The target is a DUF6984 domain-containing protein from Sphingobacteriaceae, with the sequence: MIKRKLKQQEIDLISYMIEITEEGKRIVSKLPEIFVEEMNDGGMGSLRVVVDGEDNRRTGGVLVDKDFYDEDGMLLIVSIILDADKNFYELDIFKGDFSPLRRFPSVP

The starting design is a minibinder of 78 residues: MTPSQRRERLRFLLRKGKHWVKFVKKELVPYISPEDIRRVQEIADRLNDPELTKEEAKDLMEEIIIFPAYLLAVAAAQ

Folding the sequences together gives this model.
């Protein structure tokens, strides 16, 4: 398991999706400081927030999802998942044919 | 993998399954048979069943993983 900080393009996408709400603004302000791991999802680009120590978090639900299209024209469904305490938990990217992501979604 | 990690992996995979149903309905319906549409709806109903057991969820996820290749092949043949 390799943890890392978010890339700027990942921060930009998450911010675009959630920054309009007050809850989203709070999350966005913390994005530069968090660490993530890349999920084993077949290369679709999903990320999970890493915490120190034992991880007893539970998912709390989807804050928002939006549709994008990959470079090959395939549908992407991007979801922002919060934990039960409403902290950022996962960026979920689903690609329709389950193939690897060709280009990380760009903000408009 | 701990029991907590195993539960979260299952929830993650089931979320992929629900998104797969959305993809099929959004992108593939014009290209697939009525029989395939009924099969996709059946899978969607099973994913939303509050009585879904752990064993049923695992079987359903395996079925979903195999099924997308079939649907894409059918759509490409149209």
């Amino acid at each position: 398991m390799i943890k890392r900080k978010l890339k700027q393009q990942e921060i930009d996408l998450i911010s675009y999706m959630i920054e309009i709400t007050e809850e989203g603004k709070r999350i966005v302000s913390k994005l530069p400081e968090i660490f993530v791991e890349e999920m084993n999802d077949g290369g679709m680009g999903s990320l999970r927030v890493v915490v120190d120590g034992e991880d007893n978090r539970r998912t709390g639900g989807v804050l928002v999802d939006k549709d994008f299209y990959d470079e090959d024209g395939m549908l992407l469904i991007v979801s922002i998942i919060l934990d039960a305490d409403k902290n950022f938990y996962e960026l979920d990217i689903f690609k329709g044919d389950f193939s690897p992501l060709r280009r990380f979604p760009s903000v408009p | 993998m701990t029991p907590s990690q195993r539960r979260e992996r299952l929830r993650f995979l089931l979320r992929k399954g629900k998104h797969w149903v959305k993809f099929v309905k959004k992108e593939l319906v014009p290209y697939i048979s009525p029989e395939d549409i009924r099969r996709v709806q059946e899978i969607a109903d099973r994913l939303n069943d509050p009585e879904l057991t752990k064993e049923e969820a695992k079987d359903l996820m395996e079925e979903i993983i195999i099924f997308p290749a079939y649907l894409l092949a059918v759509a490409a043949a149209q």

The site lies across the target's strands and neighbouring loops, where hydrophobic residues, including L75, I77, F94 and F98, sit alongside the acidic D41, D65, D67, E90 and D92. The binder meets it with helices 1 and 3. All structures and binding outcomes described here are computed, and none is measured experimentally. Each step makes a replacement in the template, the best design up to that point, and is judged against it.

Where K16→F is made in helix 1, predicted affinity falls steeply. The lysine forms salt bridges with target D41 and D92 and hydrogen bonds to S46 and the backbone of I93. A phenyl ring can supply none of these, which probably explains the loss, although the variant cannot be placed reliably on the target.

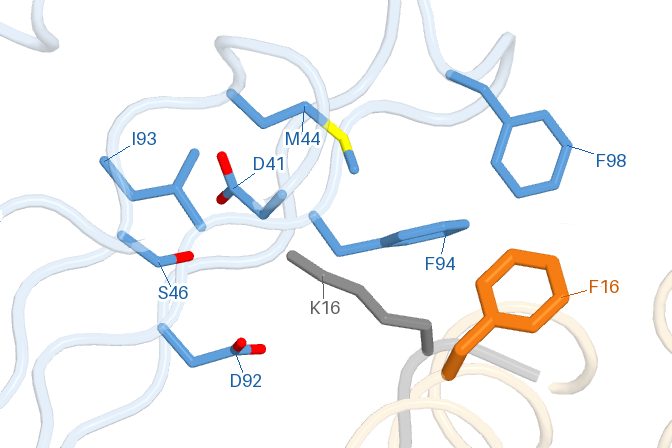
K16→F near target D41, S46, D92 and I93, with the old side chain in gray, the new one in orange and target residues in blue. These views use one predicted model apiece and draw its polar contacts as dashes; the text counts only contacts that most of the models share.

Binding with H19→W is predicted to worsen. The histidine, also in helix 1, rests against target I77 and F94. The larger indole may be harder to accommodate there, but the modelled complex is too uncertain to show this.

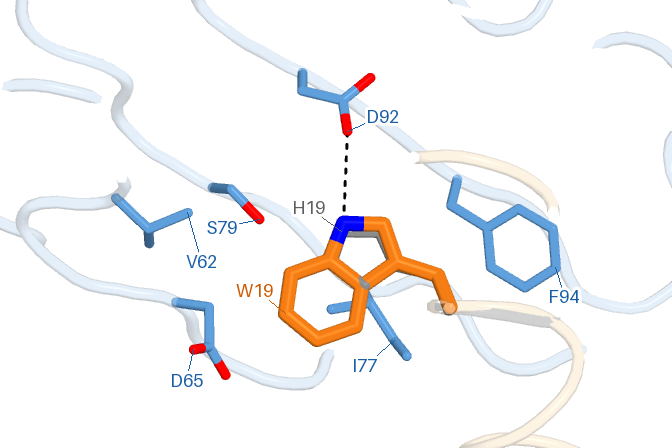
H19→W among target V62, I77, S79 and F94.

The K22→N variant is assessed next, and its computed binding is far weaker than the template's. This helix 1 lysine pairs with target D67 and lies against I77. No dependable arrangement emerges for asparagine, which presumably lacks the charge and reach to do the same.

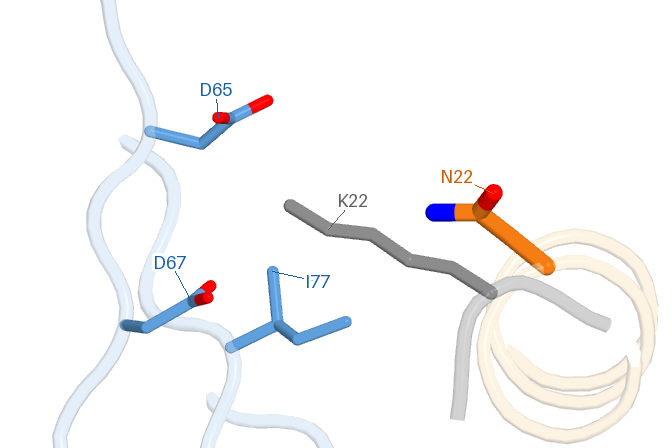
K22→N beside target D65, D67 and I77.

Where F23→S is made, one residue further along, expected affinity drops sharply. The phenylalanine covers target M74, L75 and G96. The variant's placement is unresolved, but a small polar serine would plausibly leave this nonpolar patch exposed.

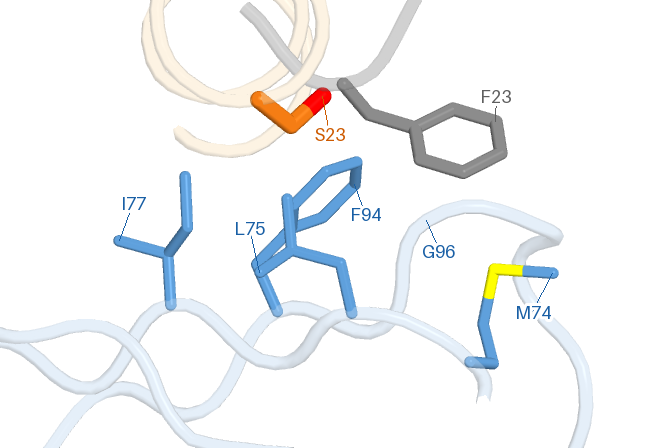
F23→S facing target M74, L75, F94 and G96.

Predicted binding with R7→K holds, and the template is kept. Neither side chain engages the target consistently from this early position in helix 1. Hydrogen bonds appear elsewhere, from binder R9 to the backbone of target N40 and from binder H19 to target S79, without evident benefit.

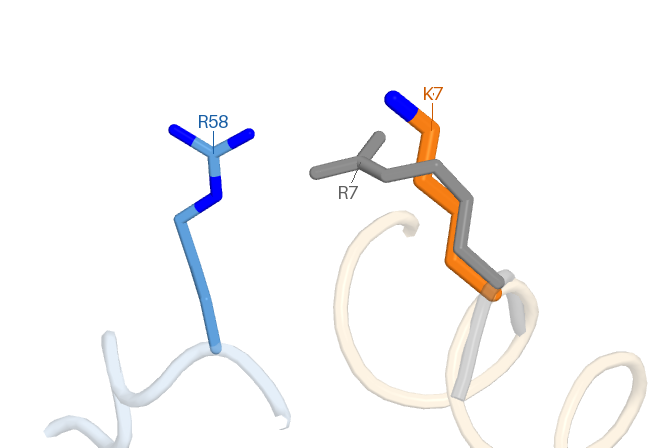
R7→K near target R58.

For the R15→I variant, modelled binding is much weaker than the template's. The arginine extends from helix 1 over target I81 to form salt bridges with E90 and D92. Isoleucine could offer nonpolar contact but cannot pair with these acids, a likely cause of the decline, though its own contacts remain undetermined.

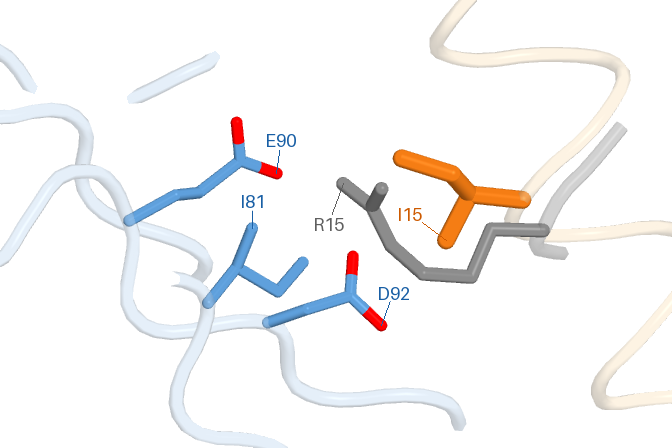
R15→I beside target I81, E90 and D92.

Where K22→G is made, predicted affinity falls a long way, and no trustworthy complex results. Glycine has no side chain to reach target D67 or I77 and may also loosen the helix. Since asparagine fares similarly, loss of the long cationic side chain is the simplest shared explanation.

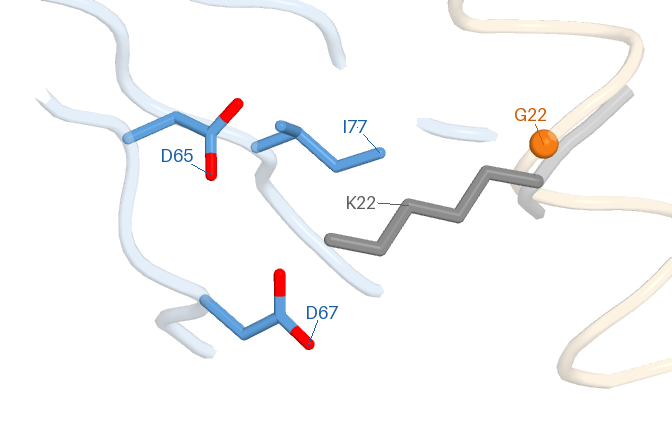
K22→G with target D65, D67 and I77.

Binding with I64→Y, in helix 3, worsens in the prediction. The isoleucine only grazes target F98, and the tyrosine variant has no well-defined position on the target, so the contacts do not explain the result.

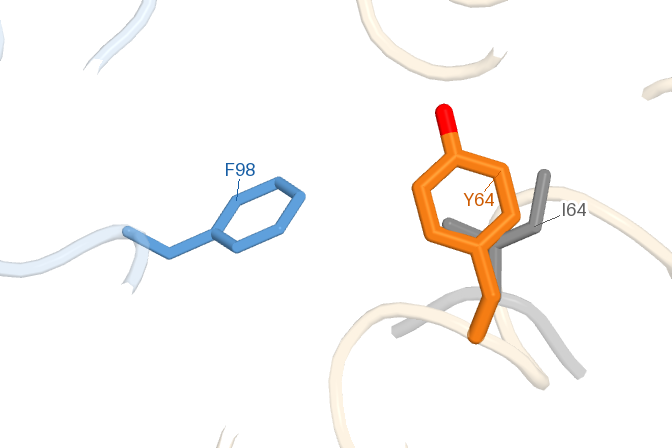
I64→Y next to target F98.

The next step assesses H19→N, whose predicted binding is far stronger than the template's. Asparagine keeps the histidine's contacts with target I77 and F94, while binder R9 gains a hydrogen bond to the backbone of target N40. That bond also accompanies R7→K without benefit, so a better fit of the smaller side chain seems likelier, though the contacts do not establish it. N19 enters the template.

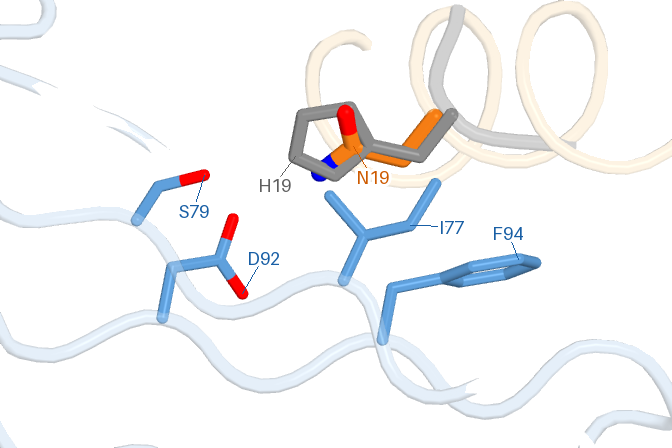
H19→N among target I77, S79, D92 and F94.

Where E27→D is made in helix 1, computed affinity declines. Glutamate hydrogen bonds to target Y69 and leans on L75, whereas aspartate, with the same charge on a shorter chain, only brushes them. Binder K16 also loses its packing against target D41.

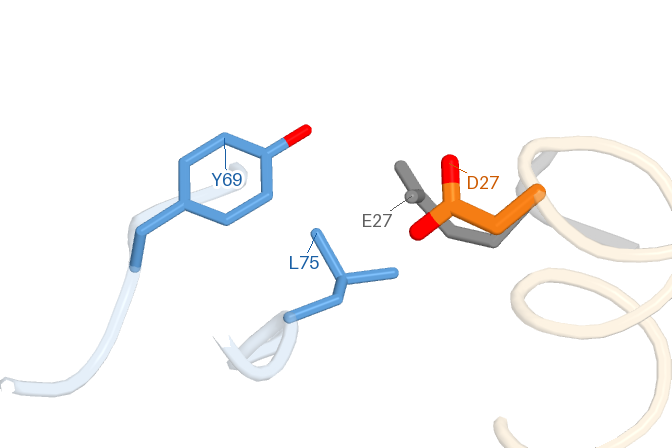
E27→D beside target Y69 and L75.

Binding with F23→E is expected to worsen greatly. In the template, the ring lies against target M74, L75, F94 and G96. The variant's geometry is uncertain, but burying a carboxylate here should be costly. Together with the serine result, this suggests a need for hydrophobic bulk.

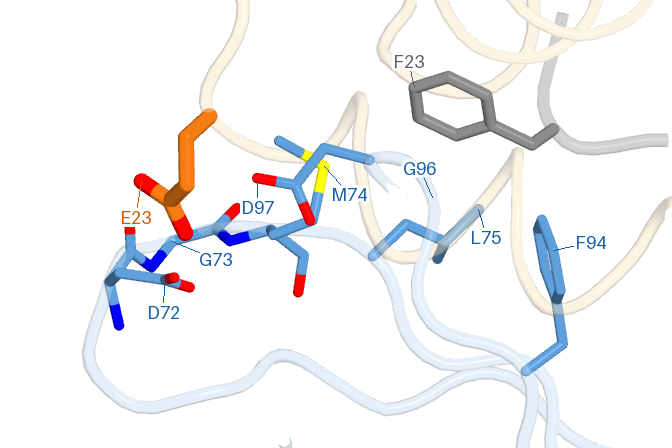
F23→E, laid onto the earlier design's pose, near target M74, L75, F94 and G96.

For the S4→H variant, predicted binding is stronger than the template's. Serine, near the start of helix 1, makes no lasting contact. Histidine reaches a target loop, hydrogen bonding to the backbone of D55 and R57 and settling against N56 and R57. It probably helps by extending the interface, and H4 is carried forward with N19.

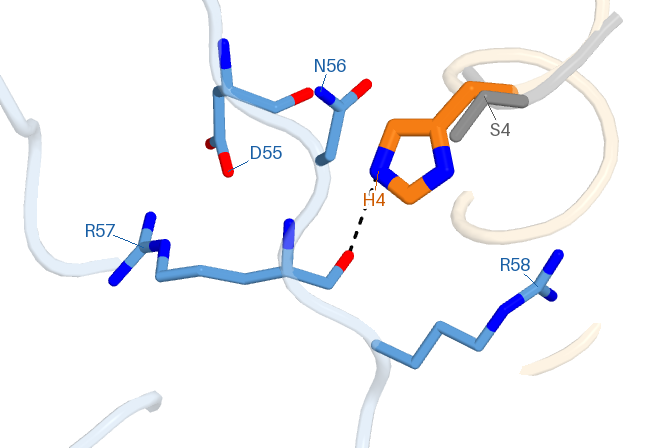
S4→H with target D55, N56, R57 and R58.

Where N19→W is made, modelled affinity decreases. Tryptophan retains contact with target I77 and F94, adds V62, D65 and S79, and hydrogen bonds to D92. Elsewhere, binder K22 gains a salt bridge with target D67, while binder H4 loses its packing against target R57. The broader contact does not explain the decline, but tryptophan now trails both histidine and asparagine, suggesting that its bulk carries a cost.

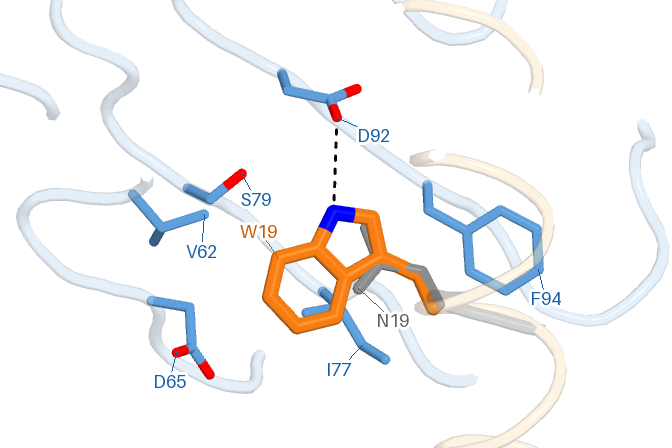
N19→W among target V62, D65, I77, S79, D92 and F94.

Binding with W20→F is predicted to hold. Either ring projects from helix 1 onto target F94 and F98, so the smaller aromatic appears sufficient. The template retains W20.

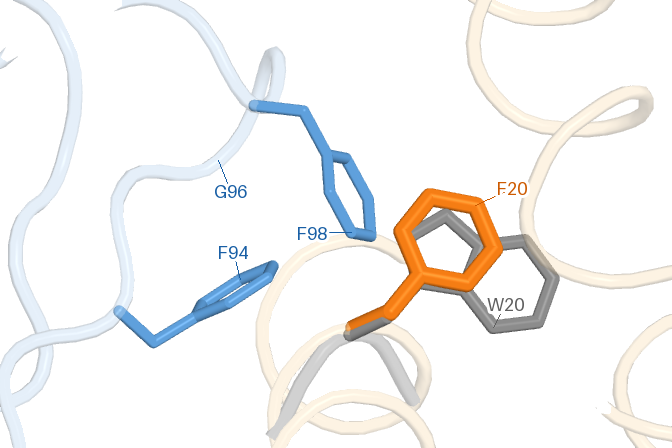
W20→F facing target F94, G96 and F98.

The E27→A variant is on par with the template in computed binding, and E27 stays. Alanine gives up the contacts with target Y69 and L75, and binder R15 loses its salt bridge with target D92. The glutamate's contacts thus seem dispensable, and the earlier decline may reflect something particular to aspartate, such as its lower helix propensity or a poorly placed charge.

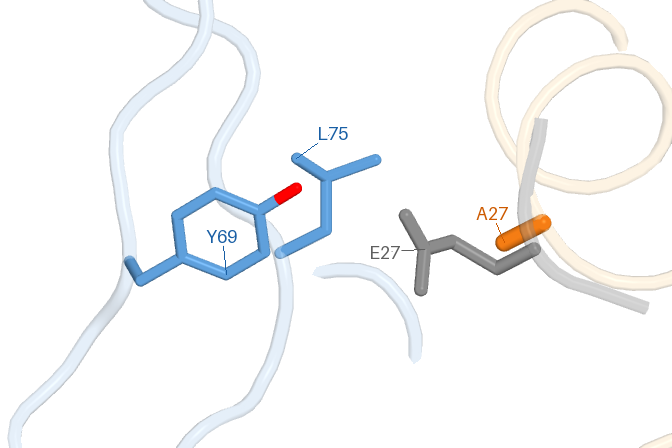
E27→A near target Y69 and L75.

Where R7→Y is made, predicted affinity is preserved. Unlike the arginine, which has no persistent partner, tyrosine lies against target R58 and hydrogen bonds to it. This added contact apparently contributes little, and the template keeps R7.

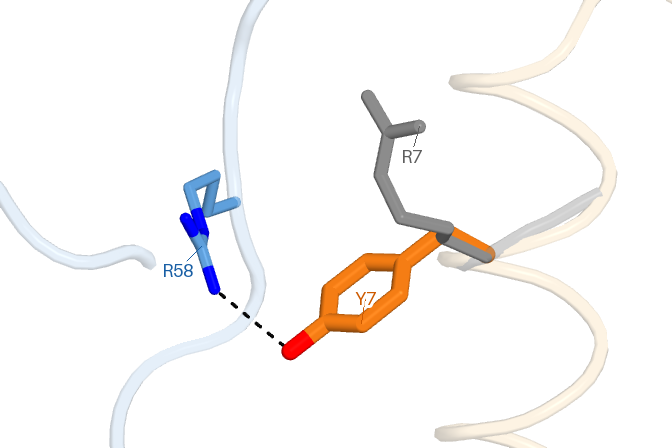
R7→Y beside target R58.

Predicted binding with P68→N, in helix 3, improves greatly. Both residues touch target F98, but asparagine also hydrogen bonds to the backbone of target G96. Binder M61 now meets F98 as well, and binder R11 forms a salt bridge with target E90 while approaching the like-charged R48. Packing is lost between binder H4, R9 and K16 and target R57, N40 and F94, respectively. The gain may come from the new bonds, from relieving the helix of a proline, or from both. N68 is retained.

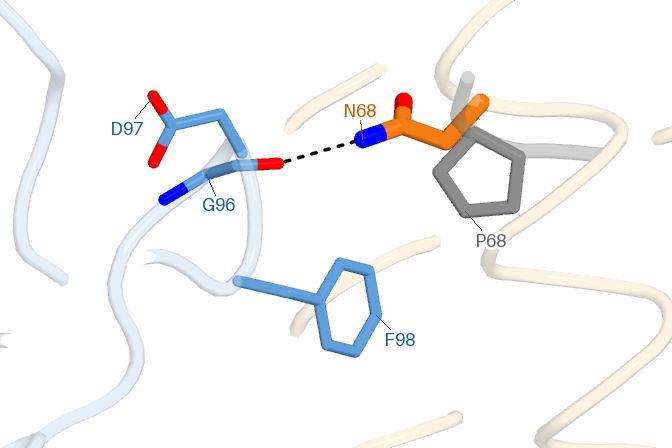
P68→N with target G96, D97 and F98.

The best design overall is S4→H/H19→N/P68→N, which has a confidently modelled interface and far stronger predicted binding than the starting design: MTPHQRRERLRFLLRKGKNWVKFVKKELVPYISPEDIRRVQEIADRLNDPELTKEEAKDLMEEIIIFNAYLLAVAAAQ

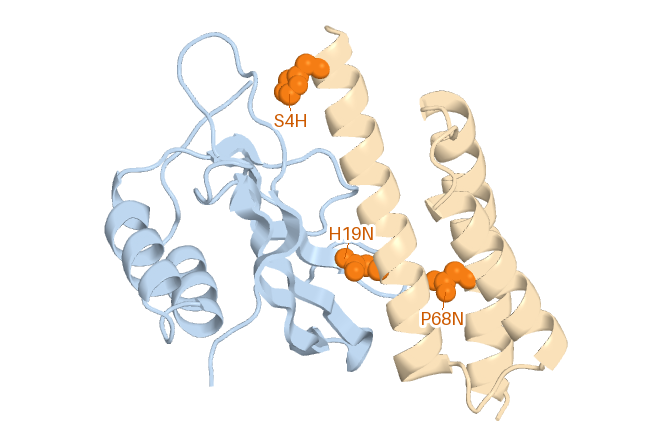
The final complex, with the target in pale blue, the binder in pale orange and side chains that differ from the start as orange spheres.

Against this target, the predictions favor a binder whose first helix combines long cationic side chains with aromatic ones. Binder R15 and K16 serve the acidic group of target D41, E90 and D92, and binder K22 serves target D65 or D67. Binder F23 covers the hydrophobic patch around target M74 and L75, while position 20 accepts either tryptophan or phenylalanine. The preferred residue at binder position 19 is a compact asparagine, and histidine at 4 and asparagine at 68 supply hydrogen bonds to the backbone of target loops. Binder position 7 tolerates lysine or tyrosine, and 27 tolerates alanine.

The predictions disfavor uncharged replacements at binder positions 15, 16 and 22, polar ones at 23, tryptophan at 19, aspartate at 27, tyrosine at 64 and proline at 68. Added contact alone is an unreliable guide, and the better-ranked designs keep the charge pairs and aromatic packing while adding modestly sized polar side chains around them.